Design review of a minibinder against a Parcubacteria HIT domain-containing protein

The starting design is a 93-residue minibinder that sets its strands against the target, a HIT domain-containing protein from the Parcubacteria group. The target sequence may cover only one domain.

Target: MKKKPLVEMSHARVSAQKKRMAECQRLNVCPLCWENLEEWHNAPVIKKGKFWVITENDYPYKGSLHHYLAIYKEHISSIAELKKGASEELFSLFSRFCAEKKIEGASILLRFGEMDYTGASISHLHAHIISGASKKKIENSVKFPDSFIISVLGYKTPE

Starting design: MSDLKDEIMENEDKILMVDASYLRDGDDISADANIQFLNGKQLLIEGEDSDWTGYVYDDASSAEPDSVIKSKIDPEKQGDKLKAFFKAVFKLV

Here is the predicted structure of the unmutated complex.
Amino acid sequence: MKKKPLVEMSHARVSAQKKRMAECQRLNVCPLCWENLEEWHNAPVIKKGKFWVITENDYPYKGSLHHYLAIYKEHISSIAELKKGASEELFSLFSRFCAEKKIEGASILLRFGEMDYTGASISHLHAHIISGASKKKIENSVKFPDSFIISVLGYKTPE
Amino acid sequence: MSDLKDEIMENEDKILMVDASYLRDGDDISADANIQFLNGKQLLIEGEDSDWTGYVYDDASSAEPDSVIKSKIDPEKQGDKLKAFFKAVFKLV
Repeated sequence: MKKKPLVEMSHARVSAQKKRMAECQRLNVCPLCWENLEEWHNAPVIKKGKFWVITENDYPYKGSLHHYLAIYKEHISSIAELKKGASEELFSLFSRFCAEKKIEGASILLRFGEMDYTGASISHLHAHIISGASKKKIENSVKFPDSFIISVLGYKTPE
Repeated sequence: MSDLKDEIMENEDKILMVDASYLRDGDDISADANIQFLNGKQLLIEGEDSDWTGYVYDDASSAEPDSVIKSKIDPEKQGDKLKAFFKAVFKLV
């Protein structure tokens, strides 16, 4: 029986991330679990709630102005397993954090469940906060993909 | 036009997926790109300022690349040299 994977290395965007994920998989260590976070995540924790912690992404998408993670303190992979109050805390932390950082607009990306469906690299539940430039500041000569932050949301079924 | 975009389009019939960010700031270009191919290979392209690296994985789930191409590209001459770099990397997939 194969162990359930902690990471999906093919989904890493940079080679350093892929090597770190491979080491975590070899050692059977989740890099986002609270007890491992200090050793395996380079950026420090900048906000700490009852259920979530906020940190910078070690591997931010190029072109983003802000890229933070909200990491759930317990090792779960599904939003169905969130404890009571965890969802309220997540959005309260996001709201306060964005106000403090003067983030005028952002996207929240929370992938959950099987990584083969979502493009997620790490199974431990975490939410991204990603913010880029204002669309009004983009010159009309800049086109796809040069003006966009792009990520996989899912895969089309074969026809 | 992005030279990476041009090479992706030229190879689109071989490509399974692209997950990438690309930034142009004047003459400075940076990128991180994960390109997976129908033959099971993966290409990771990383660039910042003058330092560009292509990592070729014969198997996308492998931890270690099978080929690595590095290039130091003068910021003042990035256009033609970046195009040549991307062509060299895509020849290995």

Binder D19 and D32 form salt bridges with target R13, while binder N34, Q36 and Q42 hydrogen-bond to the target backbone around S10. Binder L44, E46, Y55 and Y57 cover target V14, S15 and K18, and the binder's N-terminus reaches the target loop around D146. The structures and binding effects here are all model predictions, so experiments might show something different. Each round edits the template, meaning the best design so far.

1. The edits are V to M at position 18, in strand 1, and E to A at position 46, in strand 3. For predicted binding, the pair is inconsequential, and the template stays. Alanine gives up the glutamate's hydrogen bonds to target S15 and its contact with V14, while methionine, like valine, only grazes the target near V152. Binder Y57 picks up a hydrogen bond to target S15, which may compensate.

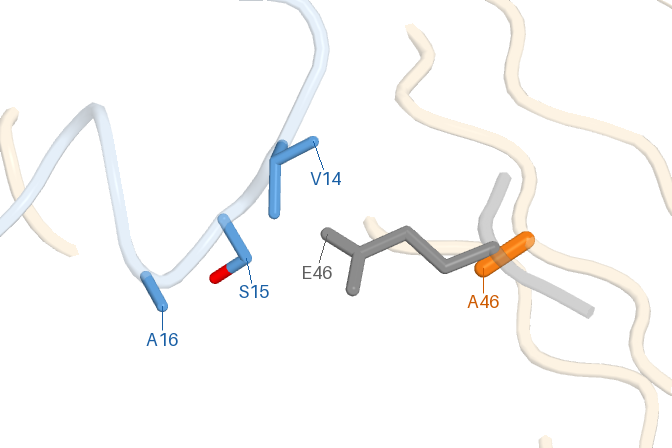
E to A at position 46, with the old side chain gray, the new one orange, and target V14, S15 and A16 blue. Throughout, dashed lines are the polar contacts of just the one model drawn; the text counts only contacts that most of the models share.

2. For the variant with S to V at position 21, in strand 1, predicted affinity stays level, so the template is unchanged. Serine hydrogen-bonds to target R13 and the backbone of K62, whereas valine has no hydroxyl and only brushes them. Binder D32 also loses its salt bridge to target R13. The contacts do not explain why these losses are tolerated.

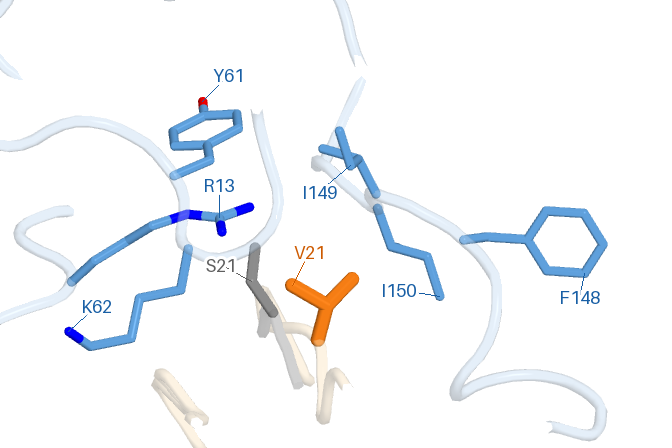
S to V at position 21, beside target R13, K62, F148 and I150.

3. Introducing S to Q at position 21 and G to Y at position 47 is expected to leave binding about the same, and neither is kept. The longer glutamine trades serine's hydrogen bonds for one to the backbone of target I150 and lies against R13, Y61 and K62, plausibly an even exchange. Binder position 47, in strand 3, makes no lasting contact either way.

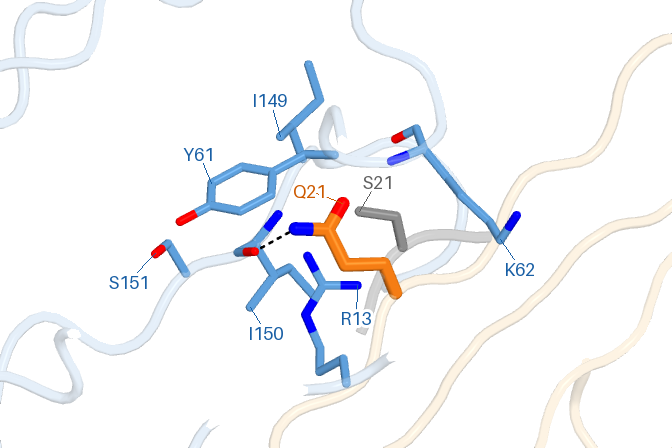
S to Q at position 21, among target R13, Y61, K62 and I150.

4. When L to R at position 44 and E to L at position 46 enter the template, predicted binding declines sharply, and both are dropped. The original strand 3 residues cover target V14 and S15, and the variant cannot be placed reliably. Putting a charge against valine while removing hydrogen bonds to serine may be responsible, but the two effects are not separated.

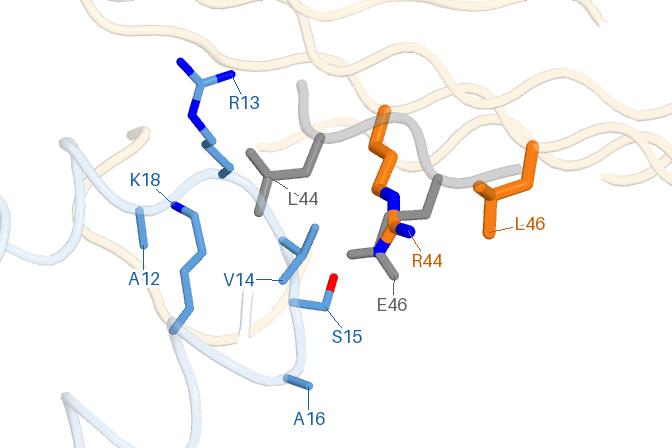
L to R at position 44 and E to L at position 46, near target V14 and S15.

5. L to Y at position 23 and Q to K at position 42 leave the design a stronger predicted binder, and it becomes the template. In strand 1, tyrosine reaches target K62, G63 and F144, where leucine has no stable contact. In strand 3, lysine bonds to the backbone of target M9 and A12 as well as S10, but replaces a hydrogen bond to K18 with a nearby like charge. Binder L4 and K5 also settle against target F148, and binder V18 against target I150. The broader packing may explain the gain, though neither edit is tested alone.

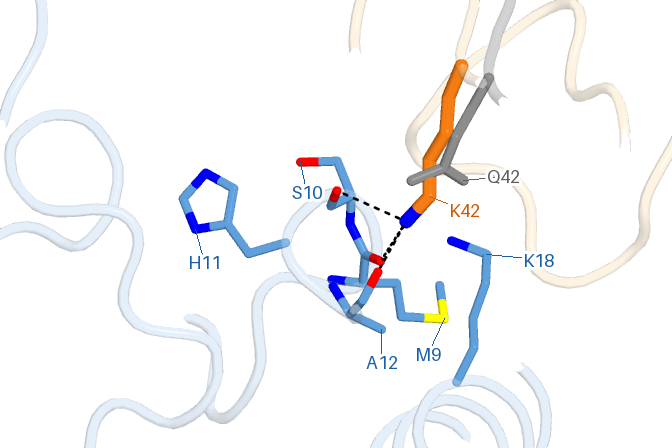
Q to K at position 42, with target M9, S10, A12 and K18.

6. It would seem that S to Y at position 2 and S to K at position 61 leave predicted affinity far lower, so the template stands. Both sit in loops: binder S2 rests against target D146 and F148, while binder S61 skims target E8, M9, S10 and K18. The variant has no dependable bound arrangement, and this round cannot apportion the loss.

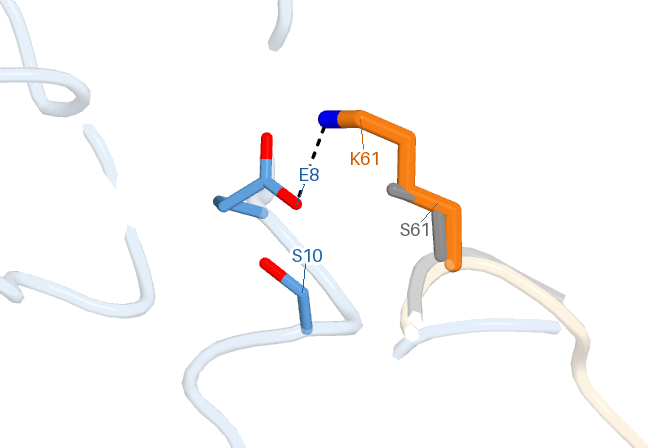
S to K at position 61, near target E8 and S10.

7. For modelled binding, K to L at position 5 makes no real difference, and it is not adopted. Both side chains lie against target F148 from helix 1, so leucine may simply replace the contact made by lysine's hydrocarbon stem.

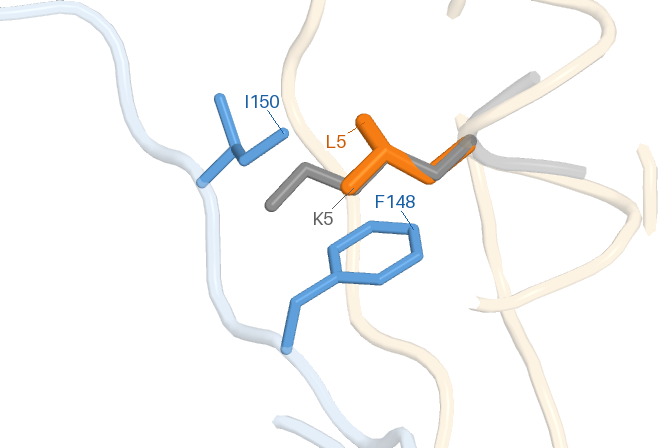
K to L at position 5, beside target F148 and I150.

8. For the variant with S to E at position 61, computed affinity falls relative to the template, which is retained. Where serine makes only glancing contact, glutamate hydrogen-bonds to target S10 but brings its negative charge close to E8. Repulsion probably outweighs the new bond.

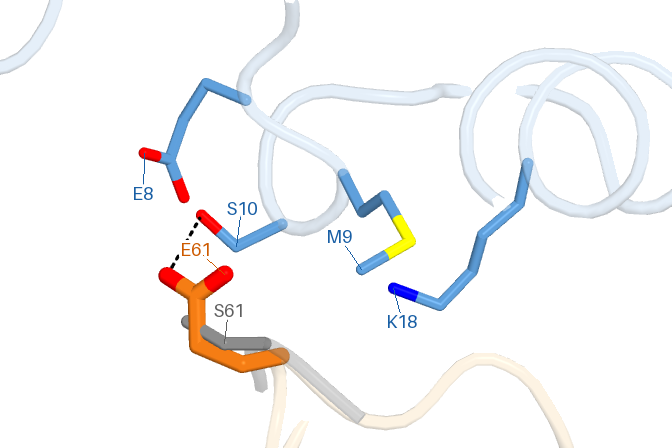
S to E at position 61, with target E8, M9, S10 and K18.

9. Introducing S to Y at position 2 alone is predicted to lower binding greatly, and the edit is discarded. Again no reliable placement emerges. A bulky ring may not fit where serine meets target D146 and F148, and this edit could by itself account for round 6.

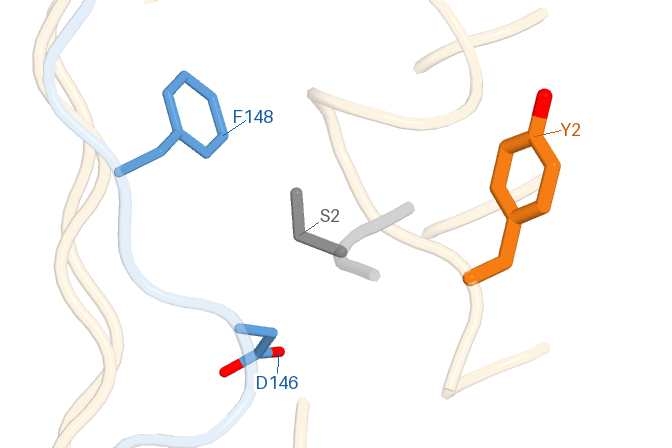
S to Y at position 2, laid onto the earlier design's pose beside target D146 and F148.

10. When Q to E at position 36 and A to G at position 84 are introduced, modelled binding declines, and the template stays. In strand 2, glutamate still touches target S10 but lacks the amide that donates a hydrogen bond to its backbone. Binder L44 also loses contact with target V14. Position 84 is off the interface, though glycine could loosen helix 2, so either edit may contribute.

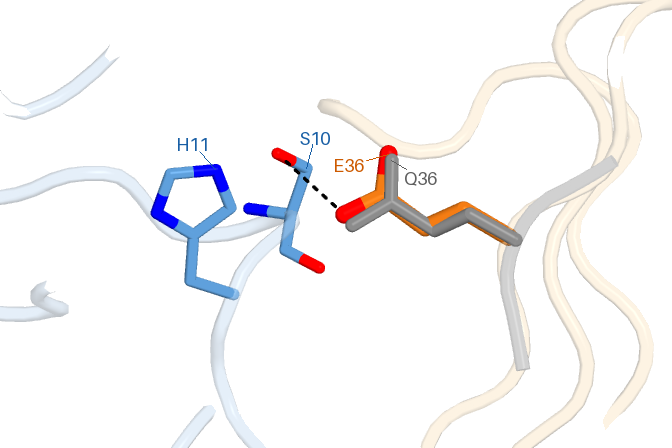
Q to E at position 36, next to target S10 and H11.

11. E to R at position 12, D to N at position 28 and S to R at position 62 make a stronger predicted binder, and all three carry forward. The first two, in helix 1 and strand 2, have no persistent target contact before or after. Loop position 62 keeps its hydrogen bond to target K18, made through the binder's backbone. The binder becomes less negative, but the contacts do not explain the gain.

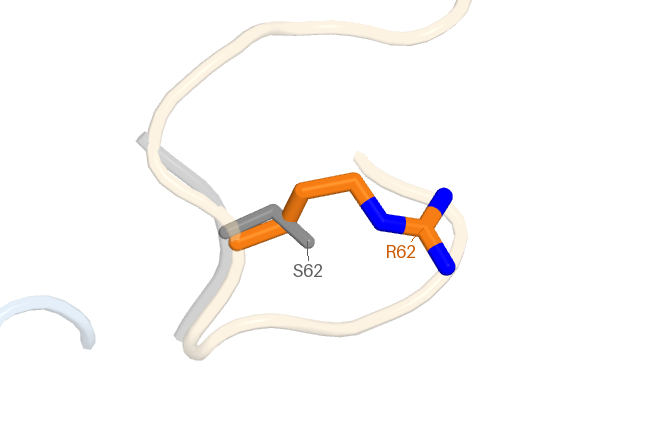
S to R at position 62, with no target residue close enough to draw.

12. It appears that E to D at position 76 leaves computed affinity lower, so glutamate remains. This loop residue keeps its charge and goes from no regular contact to a faint touch on target F144, which offers no clear explanation.

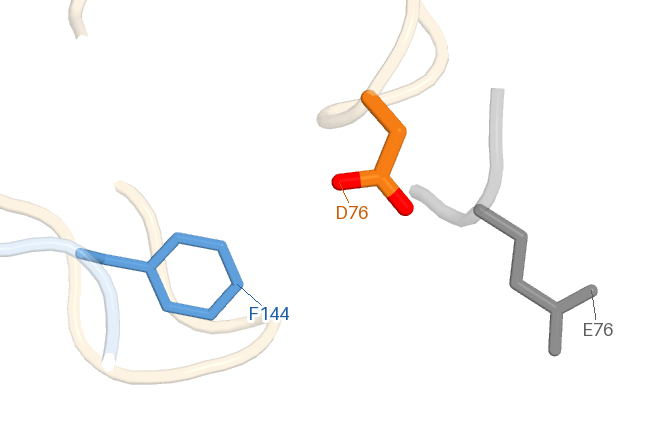
E to D at position 76, with the old binder laid onto the new pose near target F144.

13. For predicted binding, S to Q at position 21 with D to N at position 32 is very harmful, and neither is kept. The variant's position on the target is uncertain. In the template, D32 of strand 2 lies against target R13, V14 and K62 and forms a salt bridge with R13, which neutral asparagine cannot do. Round 3 tolerates the glutamine, pointing toward position 32, although that comparison uses an earlier template.

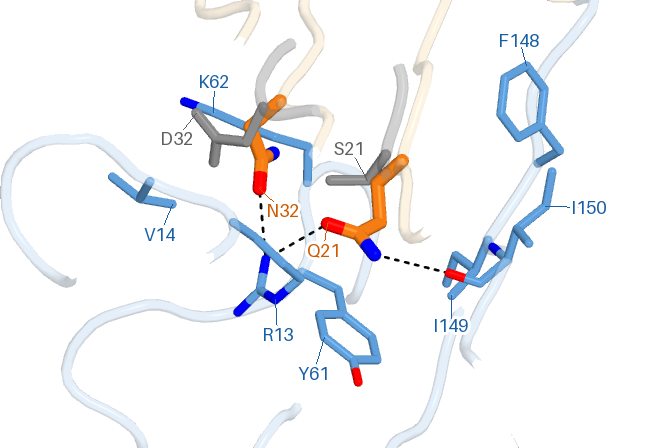
S to Q at position 21 and D to N at position 32, around target R13, V14 and K62.

14. For the variant with V to I at position 18, Y to F at position 23 and N to Q at position 34, expected affinity falls steeply, and the template holds. No trustworthy bound structure results. Binder V18 normally meets target I150, binder Y23 meets target K62 and G63, and binder N34, in strand 2, bonds to the target backbone at S10 and A12. A longer amide might misalign those bonds, but none of these conservative edits is isolated.

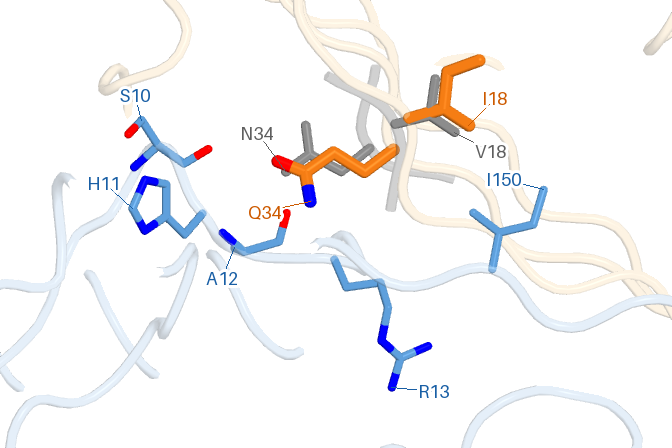
N to Q at position 34 and V to I at position 18, with target S10, A12, R13 and I150.

15. Introducing D to R at position 32 is expected to lower binding severely, so aspartate stays. The variant finds no convincing placement. Reversing the charge removes a salt bridge and would put arginine beside target R13 and K62. Together with round 13, this suggests that the basic patch prefers an acidic partner.

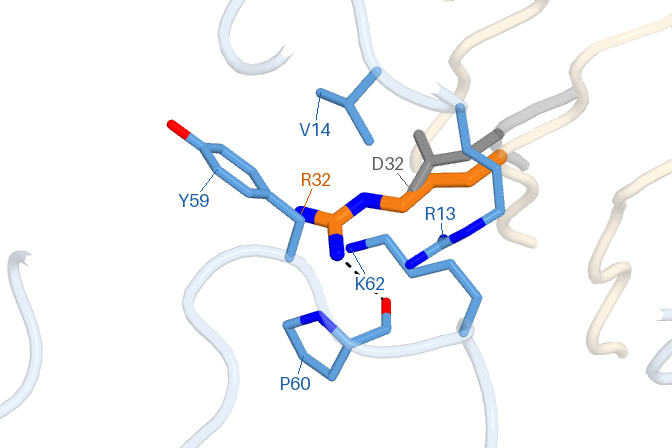
D to R at position 32, near target R13, V14 and K62.

16. When K to Q at position 42 and S to K at position 61 go in, predicted binding improves, giving a new template. The restored glutamine loses the bond to the backbone of target A12 but hydrogen-bonds to K18 instead of crowding it with positive charge. Binder K61 only brushes target M9 here. Relief of repulsion is a plausible cause, as is a positive charge in the neighborhood of target E8.

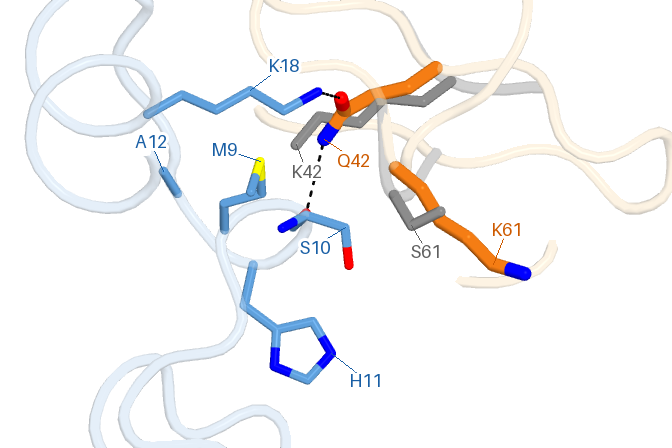
K to Q at position 42 and S to K at position 61, with target M9, S10, A12 and K18.

17. S to V at position 21 and K to Y at position 61 leave a much weaker predicted binder, and both are set aside. Valine loses serine's bond to the backbone of target K62 and its contacts with target Y61 and I149. The new tyrosine engages target E8 and S10, but binder L4 and K5 come off target F148, and binder M17 off target V152. That lost packing may matter most. Valine is tolerated on the starting design, so blame remains uncertain.

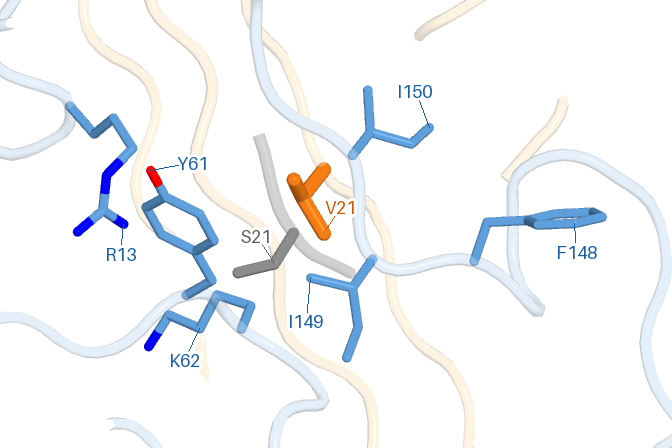
S to V at position 21, among target Y61, K62, F148 and I149.

18. It would seem that K to L at position 5 now leaves predicted affinity higher, and it is kept. Leucine lies against target F148 as lysine does, while binder S2 and R24 lose polar contacts with target D146, and binder D25 leaves target F144. A nonpolar side chain should suit phenylalanine, but the contacts do not explain the difference from round 7. The benefit apparently depends on the rest of the template.

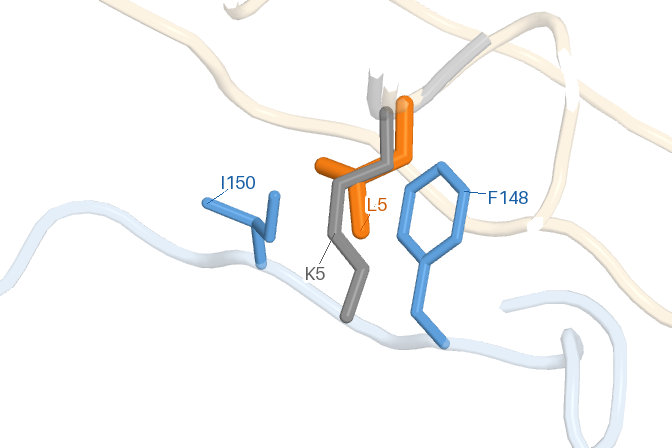
K to L at position 5, with target F148 and I150.

The best design is that of round 18, predicted to bind far better than the start and with a confidently modelled interface. It carries L5, R12, Y23, N28, K61 and R62, with position 42 back at glutamine.

Final design: MSDLLDEIMENRDKILMVDASYYRDGDNISADANIQFLNGKQLLIEGEDSDWTGYVYDDAKRAEPDSVIKSKIDPEKQGDKLKAFFKAVFKLV

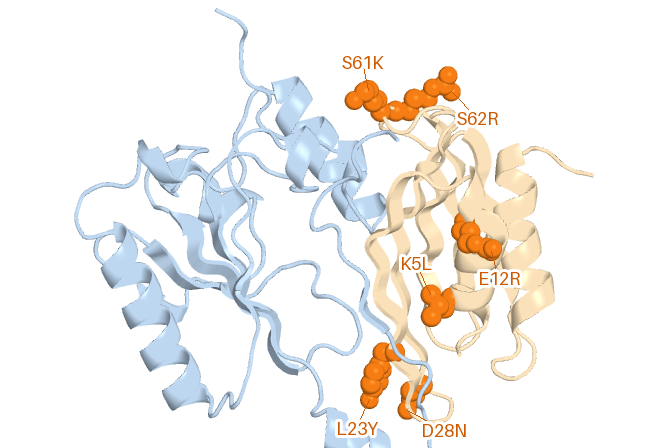
The whole final complex, with the target pale blue, the binder pale orange and side chains that differ from the start as orange spheres.

The predictions favor a binder that meets target R13 with acids, at D19 and D32, and offers amides at N34, Q36 and Q42 to the target backbone around S10. Binder A20 and Y22 pair backbone to backbone with target I150 and F148, supported by nonpolar packing from binder L4, L5, M17 and V18. Against target K62, the favored design has a small polar S21 and an aromatic Y23. Binder L44, E46, Y55 and Y57 cover target R13 to K18, and binder K61 forms a salt bridge with target E8 in the final model.

The clearest things to avoid are a bulky ring at binder position 2, a positive charge at 32 and an acid at 61. Neutralizing 32, lengthening 34, acidifying 36, and pairing R44 with L46 or V21 with Y61 in the binder are also disfavored, though only on the evidence of combined edits. An edit that looks neutral on one template can be worth trying on another.